# Editing a helical minibinder against a Bacillales GRAM domain-containing protein

The binder covers a surface made mostly of β-strands on its target, a GRAM domain-containing protein from Bacillales. Methionine, valine and tyrosine side chains offer nonpolar packing there, interspersed with positively charged arginine and lysine.

Target sequence: MTWLAAQPYYKVQREVSGLEQKTVVHDRTMYLYPDKIATERRQFPIGDVFDMSYRKMGGEGGMLYFHTKQGVYSYMVKDDPRNFIGAFKELVAGK

Starting binder, 67 residues: NDEEISFNIGQEVYLELEAEGRFRGLSFPEAYRIWSRRTRRRLRRRGISPKPFEAFAPYLLQALLND

Modelled complex:
């Protein structure tokens, strides 16, 4: 196993199926490696990510923020990503 | 609560504008302007302060448009 932690995140999309239009949630996963964080379309070298934080939006989900050299990157998550954030902080504290 | 409602309304407005083709060729500031204006208008019509929405709005649109 090469990754240290995995975090589900999602995208919303409206799709037409036959005569119906509906909101579809596309589930994705990001991974924490010793040297990087990988999402569907981006990789973040660990040295570029200063912190992670979570903003709860009430109810069940919220937004996970990466605070990086290039600015803030945000991801929609269905549950508190405390384990992923904890793993990240433990990794950078050990370096 | 108003923050959760605003989060959901922001997603709905995004999907409407995307379906209308309204983001085509726009920079992020341009997309943010049209999306946030429509979202705030909808919130006000429903009696919801736009202040909680403004606290996370650019990050929500970033998440919706990218990755």
């Amino acid at each position: 196993m090469t990754w240290l932690a995995a975090q589900p995140y999602y995208k919303v999309q409206r799709e037409v199926s036959g005569l119906e239009q509906k909101t579809v949630v596309h589930d994705r996963t990001m991974y924490l490696y010793p040297d990087k964080i990988a999402t569907e379309r981006r990789q973040f070298p660990i040295g570029d990510v200063f912190d992670m934080s979570y903003r709860k939006m009430g109810g069940e989900g919220g937004m996970l923020y990466f605070h990086t050299k290039q600015g803030v990157y945000s991801y929609m998550v269905k549950d508190d990503p405390r384990n992923f954030i904890g793993a990240f902080k433990e990794l950078v504290a050990g370096k | 609560n108003d923050e959760e409602i605003s989060f959901n309304i922001g997603q709905e407005v995004y999907l409407e504008l995307e379906a209308e083709g309204r983001f085509r060729g726009l920079s992020f500031p341009e997309a943010y302007r049209i999306w946030s204006r429509r979202t705030r208008r909808r919130l006000r019509r429903r009696g919801i302060s736009p202040k909680p929405f403004e606290a996370f709005a650019p990050y929500l649109l970033q998440a919706l448009l990218n990755d």

At the start, binder helices 1 and 3 lie against target Val12, Met57, Met63, Tyr65 and Met76, while the binder's C-terminal tail reaches target Arg28. All structures and binding outcomes here are predicted in silico, and none is measured. Each variant is built from and compared with the parent, the best design so far. Edited positions always belong to the binder.

## 1. Positions 15, 60 and 66

With tryptophan in place of Leu15, tyrosine in place of Leu60 and glutamate in place of Asn66, predicted binding is greatly reduced. In the parent, Leu15 rests against target Val12, Gln13, Arg14 and Thr23, Leu60 meets target Met63, and the Asn66 backbone hydrogen-bonds to target Lys11. The variant cannot be placed reliably on the target; the bulky rings may not fit the leucine sites.

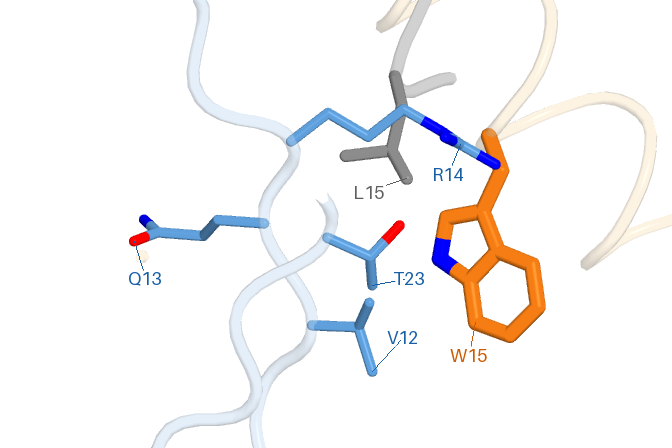
Tryptophan in place of Leu15 beside target Val12, Gln13, Arg14 and Thr23, with the old side chain gray, the new one orange and target residues blue. Throughout, dashed lines are the polar contacts of just the one model drawn; the text goes by what most predictions agree on, which may be fewer bonds.

## 2. Positions 59 and 62

Phenylalanine in place of Tyr59 and histidine in place of Gln62 improve predicted binding. Phe59 preserves the packing against target Tyr65 and Val72, so the hydroxyl seems dispensable. His62 gives up hydrogen bonds to the target's Val72 backbone and Ser74 side chain, keeps the bond to the Ser74 backbone, and gains contact with target Tyr73. A ring may suit this aromatic neighborhood. Both edits carry forward.

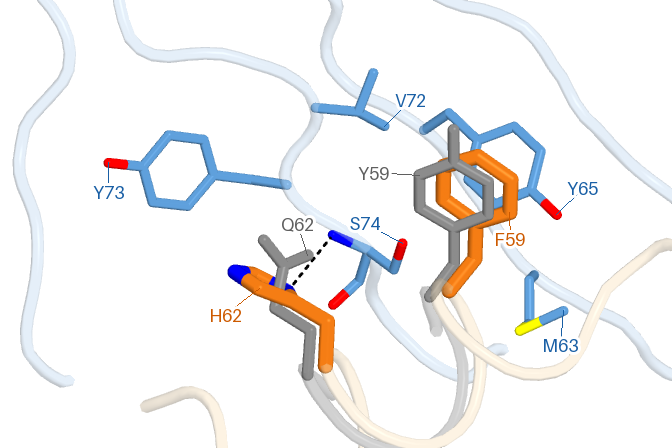
Phenylalanine in place of Tyr59 and histidine in place of Gln62, with target Tyr65, Val72, Tyr73 and Ser74.

## 3. Positions 6, 19, 23 and 59

This variant has methionine in place of Ser6, glycine in place of Ala19, leucine in place of Phe23 and glutamate in place of Phe59, and it underperforms badly in silico. Of these, only position 59 makes substantial contact. Glu59 loses target Val72, and binder His62 loses its bond to target Ser74. A charge on this nonpolar patch is plausibly costly, and glycine may also loosen helix 1.

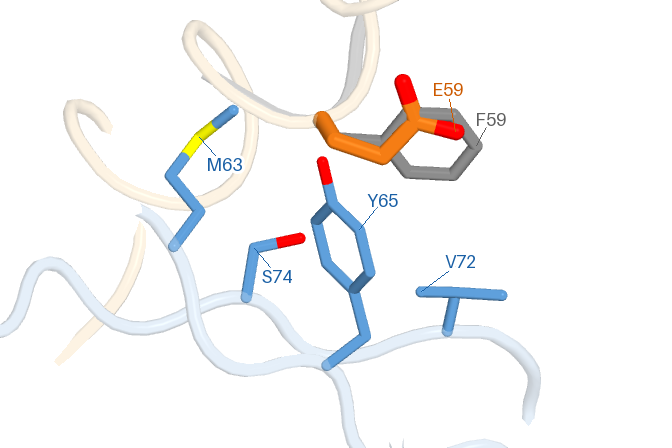
Glutamate in place of Phe59, with target Met63, Tyr65, Val72 and Ser74.

## 4. Positions 15 and 56

Glutamine in place of Leu15 and glutamate in place of Phe56 sharply reduce predicted binding. The parent's Leu15 covers the patch around target Val12, and its Phe56 lies across target Arg55, Met57 and Met63. No dependable complex emerges for the variant, perhaps because both contacting helices lose a hydrophobic anchor.

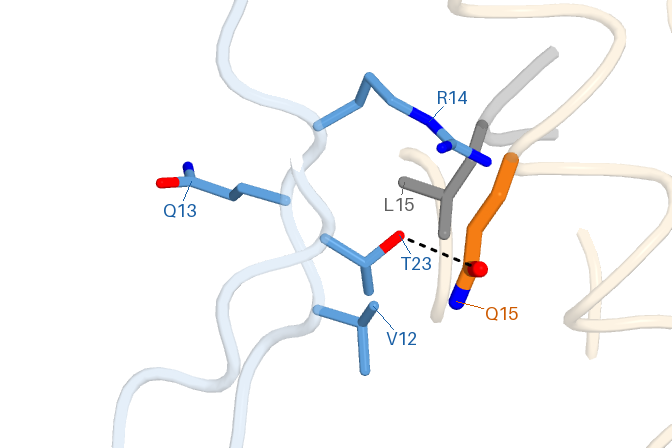
Glutamine in place of Leu15, with target Val12, Gln13, Arg14 and Thr23.

## 5. Positions 3, 4 and 67

Carrying tryptophan in place of Glu3, glutamine in place of Glu4 and glycine in place of Asp67, the variant falls far short of the parent in silico. The parent's Glu3 and Asp67 form salt bridges with target Arg55 and Arg28, respectively, and its Glu4 sits against target Gly58. Asp67 also hydrogen-bonds to target Tyr9 and Thr39. The variant's placement is uncertain, but removing these acids probably spoils the match to a basic surface.

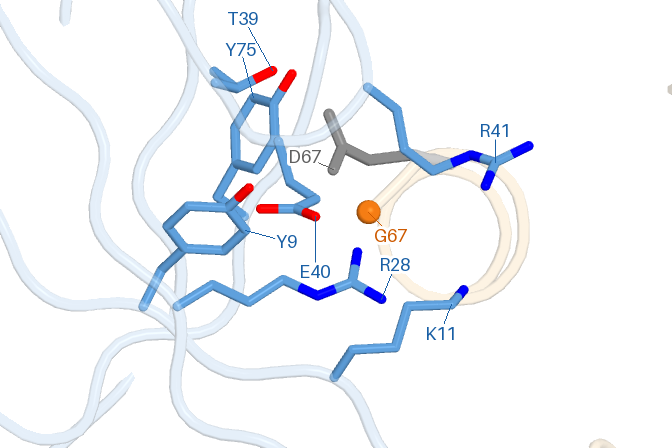
Glycine in place of Asp67, with target Tyr9, Arg28, Thr39 and Arg41.

## 6. Positions 7 and 56

With methionine in place of Phe7 and isoleucine in place of Phe56, predicted binding drops steeply. Both new side chains still reach target Met57, but both lose target Met63, and position 7 also loses target Met76. The broad rings appear to cover this methionine cluster better. A new contact between binder Gln11 and target Val12 does not make up the difference.

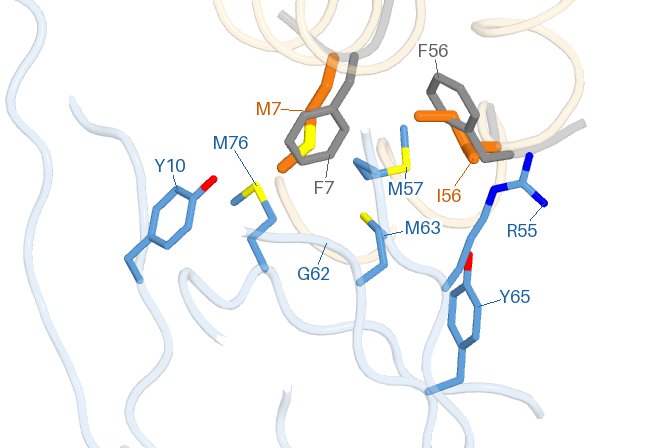
Methionine in place of Phe7 and isoleucine in place of Phe56, with target Arg55, Met57, Met63 and Met76.

## 7. Positions 1, 56, 59 and 66

Leucine in place of Asn1, tyrosine in place of Phe56, isoleucine in place of Phe59 and tryptophan in place of Asn66 leave predicted binding much reduced. Asn1 is peripheral, but the parent's Asn66 hydrogen-bonds to target Arg42, Tyr75 and the Ser74 backbone. Tryptophan is unlikely to reproduce that network, and two packing residues change alongside it. Without a trustworthy bound structure, the cause stays open.

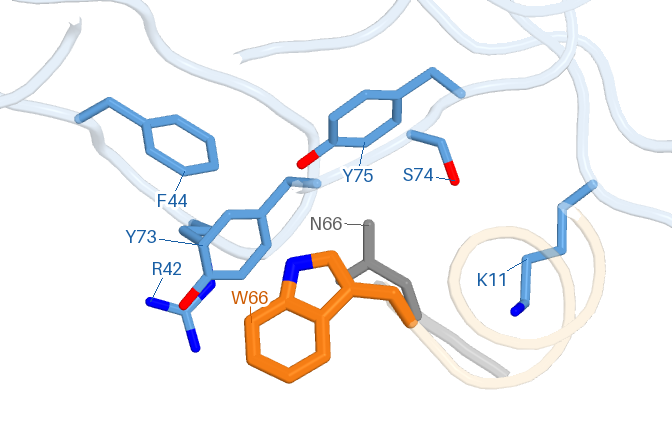
Tryptophan in place of Asn66, with target Lys11, Arg42, Ser74 and Tyr75.

## 8. Positions 19, 55, 59 and 62

The variant with serine in place of Ala19, serine in place of Ala55, histidine in place of Phe59 and alanine in place of His62 underperforms in silico. Ser19 changes little, Ser55 adds hydrogen bonds to target Arg55, and His59 retains the phenylalanine's partners. Ala62, however, reaches neither target Tyr73 nor Ser74. That loss, or the more polar ring at position 59, may outweigh the gain.

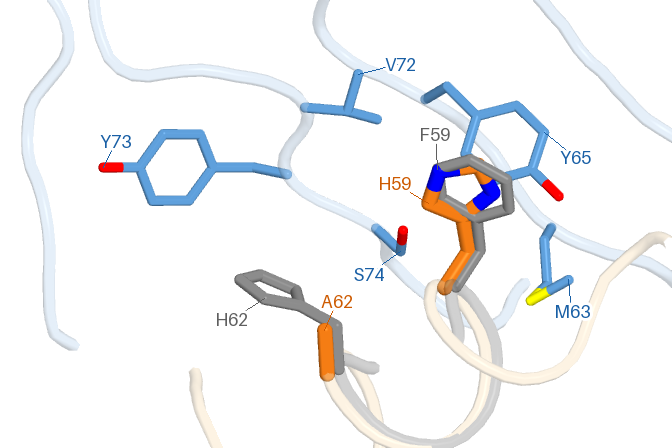
Histidine in place of Phe59 and alanine in place of His62, with target Tyr65, Val72, Tyr73 and Ser74.

## 9. Positions 3, 16, 56 and 62

Lysine in place of Glu3, asparagine in place of Glu16, and aspartate in place of both Phe56 and His62 reduce predicted binding severely. The variant finds no well-defined position on the target. Judging from the parent, Lys3 would turn a salt bridge with target Arg55 into repulsion, while the short aspartates would forfeit ring packing against target Met57, Met63 and Tyr73.

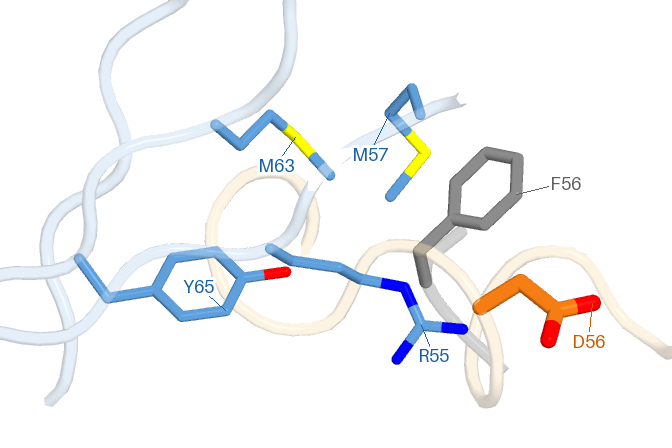
Aspartate in place of Phe56, overlaid on the parent's pose, with target Arg55, Met57, Met63 and Tyr65.

## 10. Positions 16, 23 and 35

With aspartate in place of Glu16, leucine in place of Phe23 and phenylalanine in place of Trp35, the variant outperforms the parent in silico. Where Glu16 only grazes target Arg14, Asp16 forms a salt bridge, suggesting that the shorter acid positions its charge better. Binder Gln11 also gains a hydrogen bond to target Tyr10. Positions 23 and 35 have no lasting contact with the target but could act through the binder's fold. All three edits join the parent.

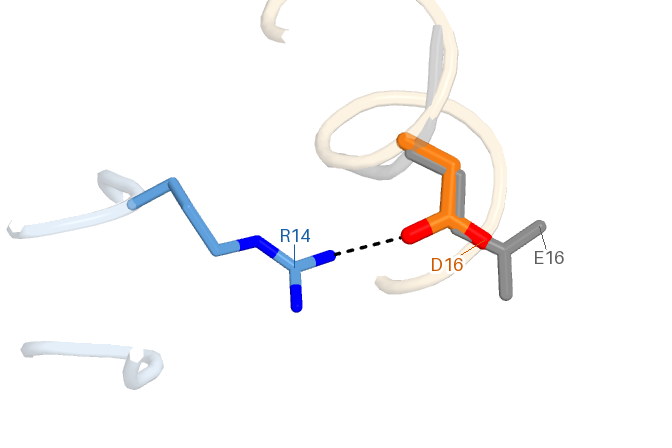
Aspartate in place of Glu16, with target Arg14.

## 11. Positions 1, 60 and 64

Aspartate in place of Asn1, isoleucine in place of Leu60 and valine in place of Leu64 bring a large reduction in predicted binding. In the parent, Leu60 meets target Met63, while Leu64 meets target Met76 and bonds through its backbone to target Lys11. The variant's contacts cannot be assigned reliably. β-branched residues favor helices less than leucine does and differ in shape, so hydrophobicity alone may not suffice here.

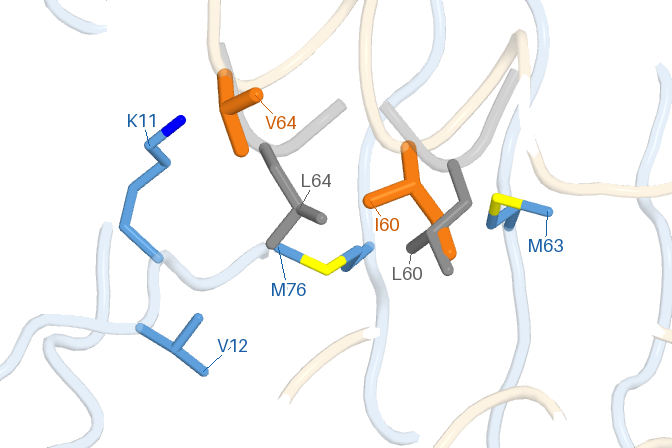
Valine in place of Leu64 and isoleucine in place of Leu60, overlaid on the parent's pose, with target Lys11, Met63 and Met76.

## 12. Positions 4, 11, 59 and 62

With alanine in place of Glu4, isoleucine in place of Gln11, alanine in place of Phe59 and asparagine in place of His62, predicted binding is reduced. Position 4 loses its backbone hydrogen bond with target Met57, and position 11 trades a bond to target Tyr10 for packing against Val12. Ala59 touches target Met63 but loses Val72, and Asn62 loses target Tyr73. Thinner coverage of that strand is a plausible cause.

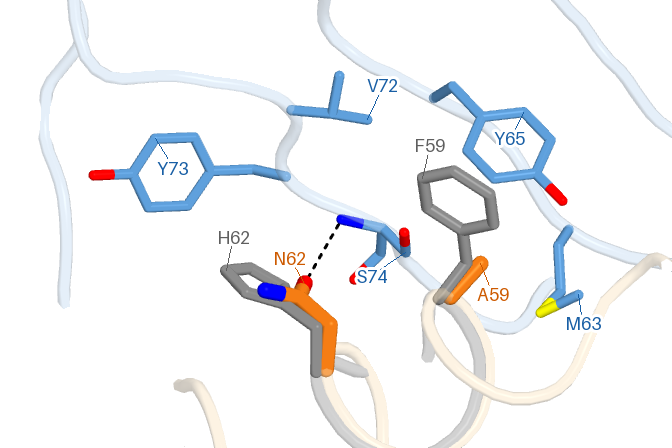
Alanine in place of Phe59 and asparagine in place of His62, with target Met63, Tyr65, Val72 and Tyr73.

## 13. Positions 15, 16 and 60

This variant puts methionine in place of both Leu15 and Leu60, and serine in place of Asp16, and it underperforms by a wide margin in silico. Met15 keeps the leucine's partners, but Ser16 loses the salt bridge to target Arg14 and Met60 only brushes target Met63. Those losses may be compounded by the cost of ordering flexible methionines.

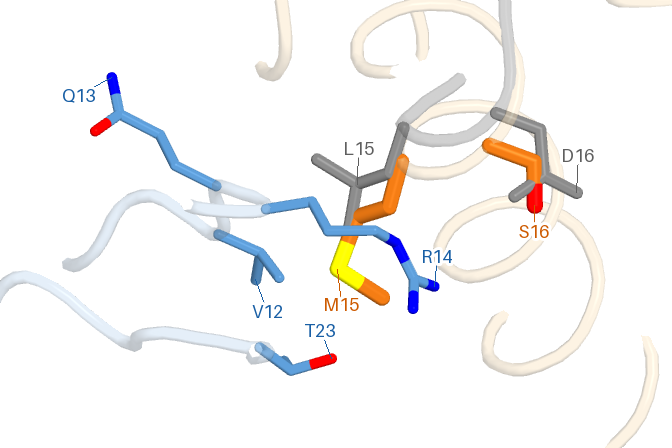
Methionine in place of Leu15 and serine in place of Asp16, with target Val12, Gln13, Arg14 and Thr23.

## 14. Positions 13 and 55

Alanine in place of Val13 and threonine in place of Ala55 leave predicted binding essentially unchanged. Position 13 stays off the interface. Thr55 hydrogen-bonds to target Arg55, which alanine scarcely reaches, while binder Asn66 loses its bond to target Arg42. These changes may cancel, or the new bonds may be worth little in competition with water. The parent is retained.

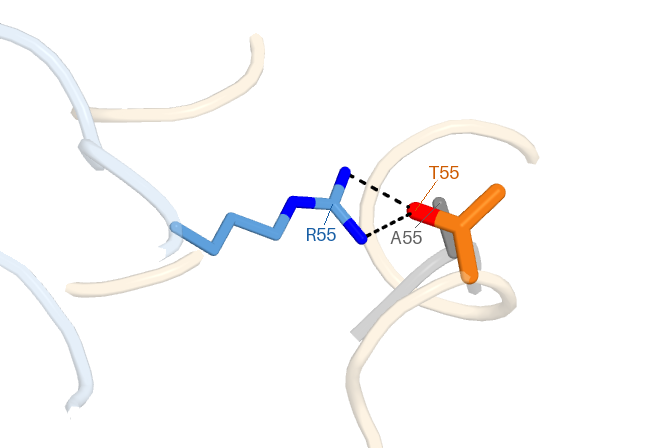
Threonine in place of Ala55, with target Arg55.

## 15. Positions 11, 19, 52 and 55

With isoleucine in place of Gln11, valine in place of Ala19, glutamate in place of Pro52 and threonine in place of Ala55, predicted binding is improved. Ile11 gives up the bond to target Tyr10 and only skims target Val12 and Met76. The other positions, previously marginal or out of contact, now engage arginines: Val19 leans on target Arg14, while Glu52 forms a salt bridge and Thr55 hydrogen bonds with target Arg55. Removing proline may also steady helix 3. Variant 14 suggests that Thr55 is not enough by itself. All four edits carry forward.

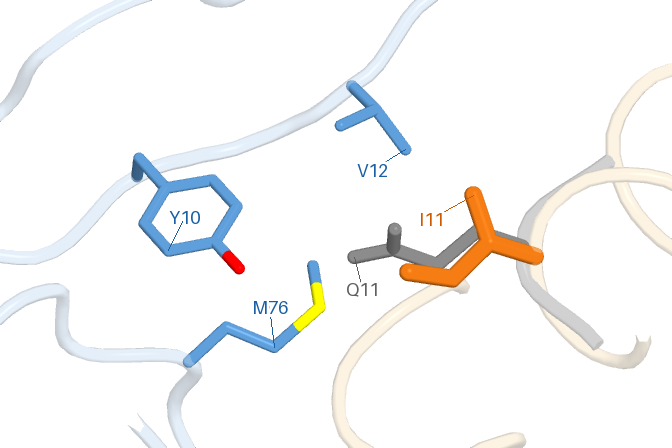
Isoleucine in place of Gln11, with target Tyr10, Val12 and Met76.

## 16. Positions 4, 15, 56 and 67

Aspartate in place of Glu4, isoleucine in place of Leu15, tyrosine in place of Phe56 and serine in place of Asp67 greatly reduce predicted binding. Position 4 shifts its hydrogen bonding from target Met57 to Gly58, Ile15 retains only target Val12, and Tyr56 loses target Met63. Ser67 lacks the salt bridge to target Arg28 and the bonds to target Tyr9, Thr39 and Arg41. The unedited Asp16, Leu60 and His62 also lose contacts, suggesting a general loosening.

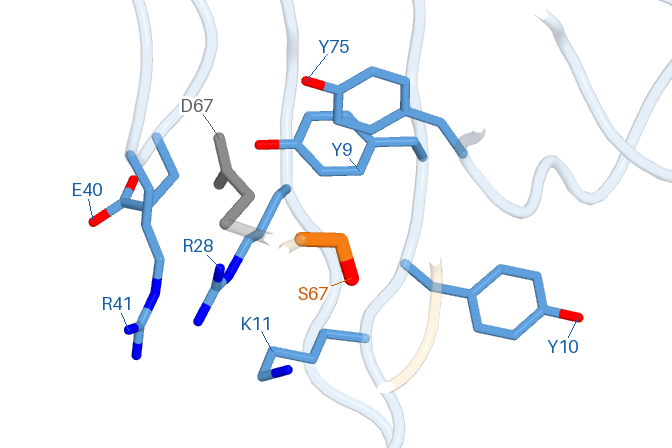
Serine in place of Asp67, with target Tyr9, Arg28, Arg41 and Tyr75.

## 17. Positions 7 and 59

Given alanine in place of Phe7 and tyrosine in place of Phe59, the variant underperforms in silico. Tyr59 keeps the parent's contacts with target Met63, Tyr65, Val72 and Ser74. Ala7 loses target Met63 and Met76 and hardly reaches Met57. The missing ring is the likelier cause, although the edits are not tested separately.

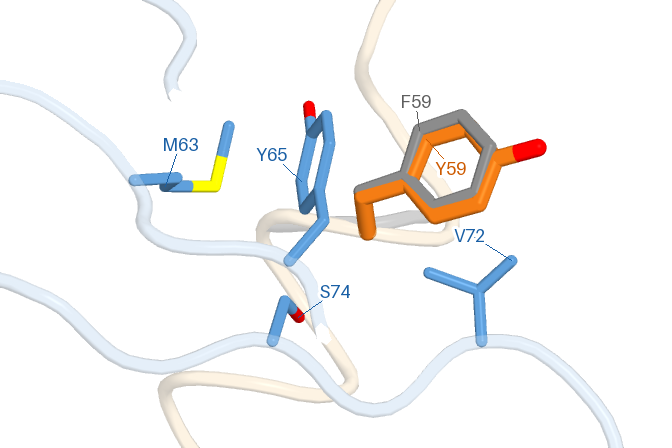
Tyrosine in place of Phe59, with target Met63, Tyr65, Val72 and Ser74.

## The resulting design

Variant 15 is the best overall and far outperforms the starting design in silico, with a confidently predicted interface. It combines Phe59 and His62 from variant 2, Asp16, Leu23 and Phe35 from variant 10, and its own Ile11, Val19, Glu52 and Thr55.

Final sequence: NDEEISFNIGIEVYLDLEVEGRLRGLSFPEAYRIFSRRTRRRLRRRGISPKEFETFAPFLLHALLND

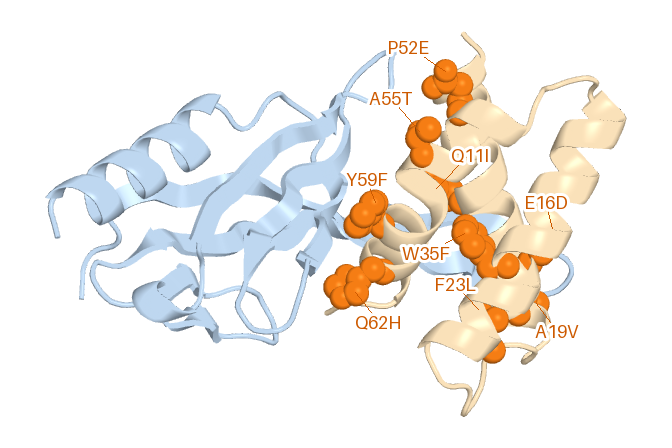
The whole final complex, with the target pale blue, the binder pale orange and side chains that differ from the start as orange spheres.

## What this target wants from a binder

Because every variant combines edits, preferences at single positions are inferences. The predictions favor a closely fitted nonpolar center: phenylalanine at binder positions 7 and 56 and leucine at 60 and 64 over the target's methionines, with leucine at 15 beside target Val12. They also favor phenylalanine at 59 and histidine at 62 along target Tyr65, Val72 and Tyr73.

Around that center, the favored designs pair acids with arginines: binder Glu3 and Glu52 with target Arg55, binder Asp16 with target Arg14, and binder Asp67 with target Arg28. Binder Asn66 extends the tail's hydrogen bonding.

The predictions argue against removing those acids, placing charge at binder positions 56 or 59, or shrinking the contacting rings. Even mild-looking edits, such as isoleucine or methionine in place of an interface leucine, or tyrosine in place of Phe56, appear only in variants with much weaker predicted binding.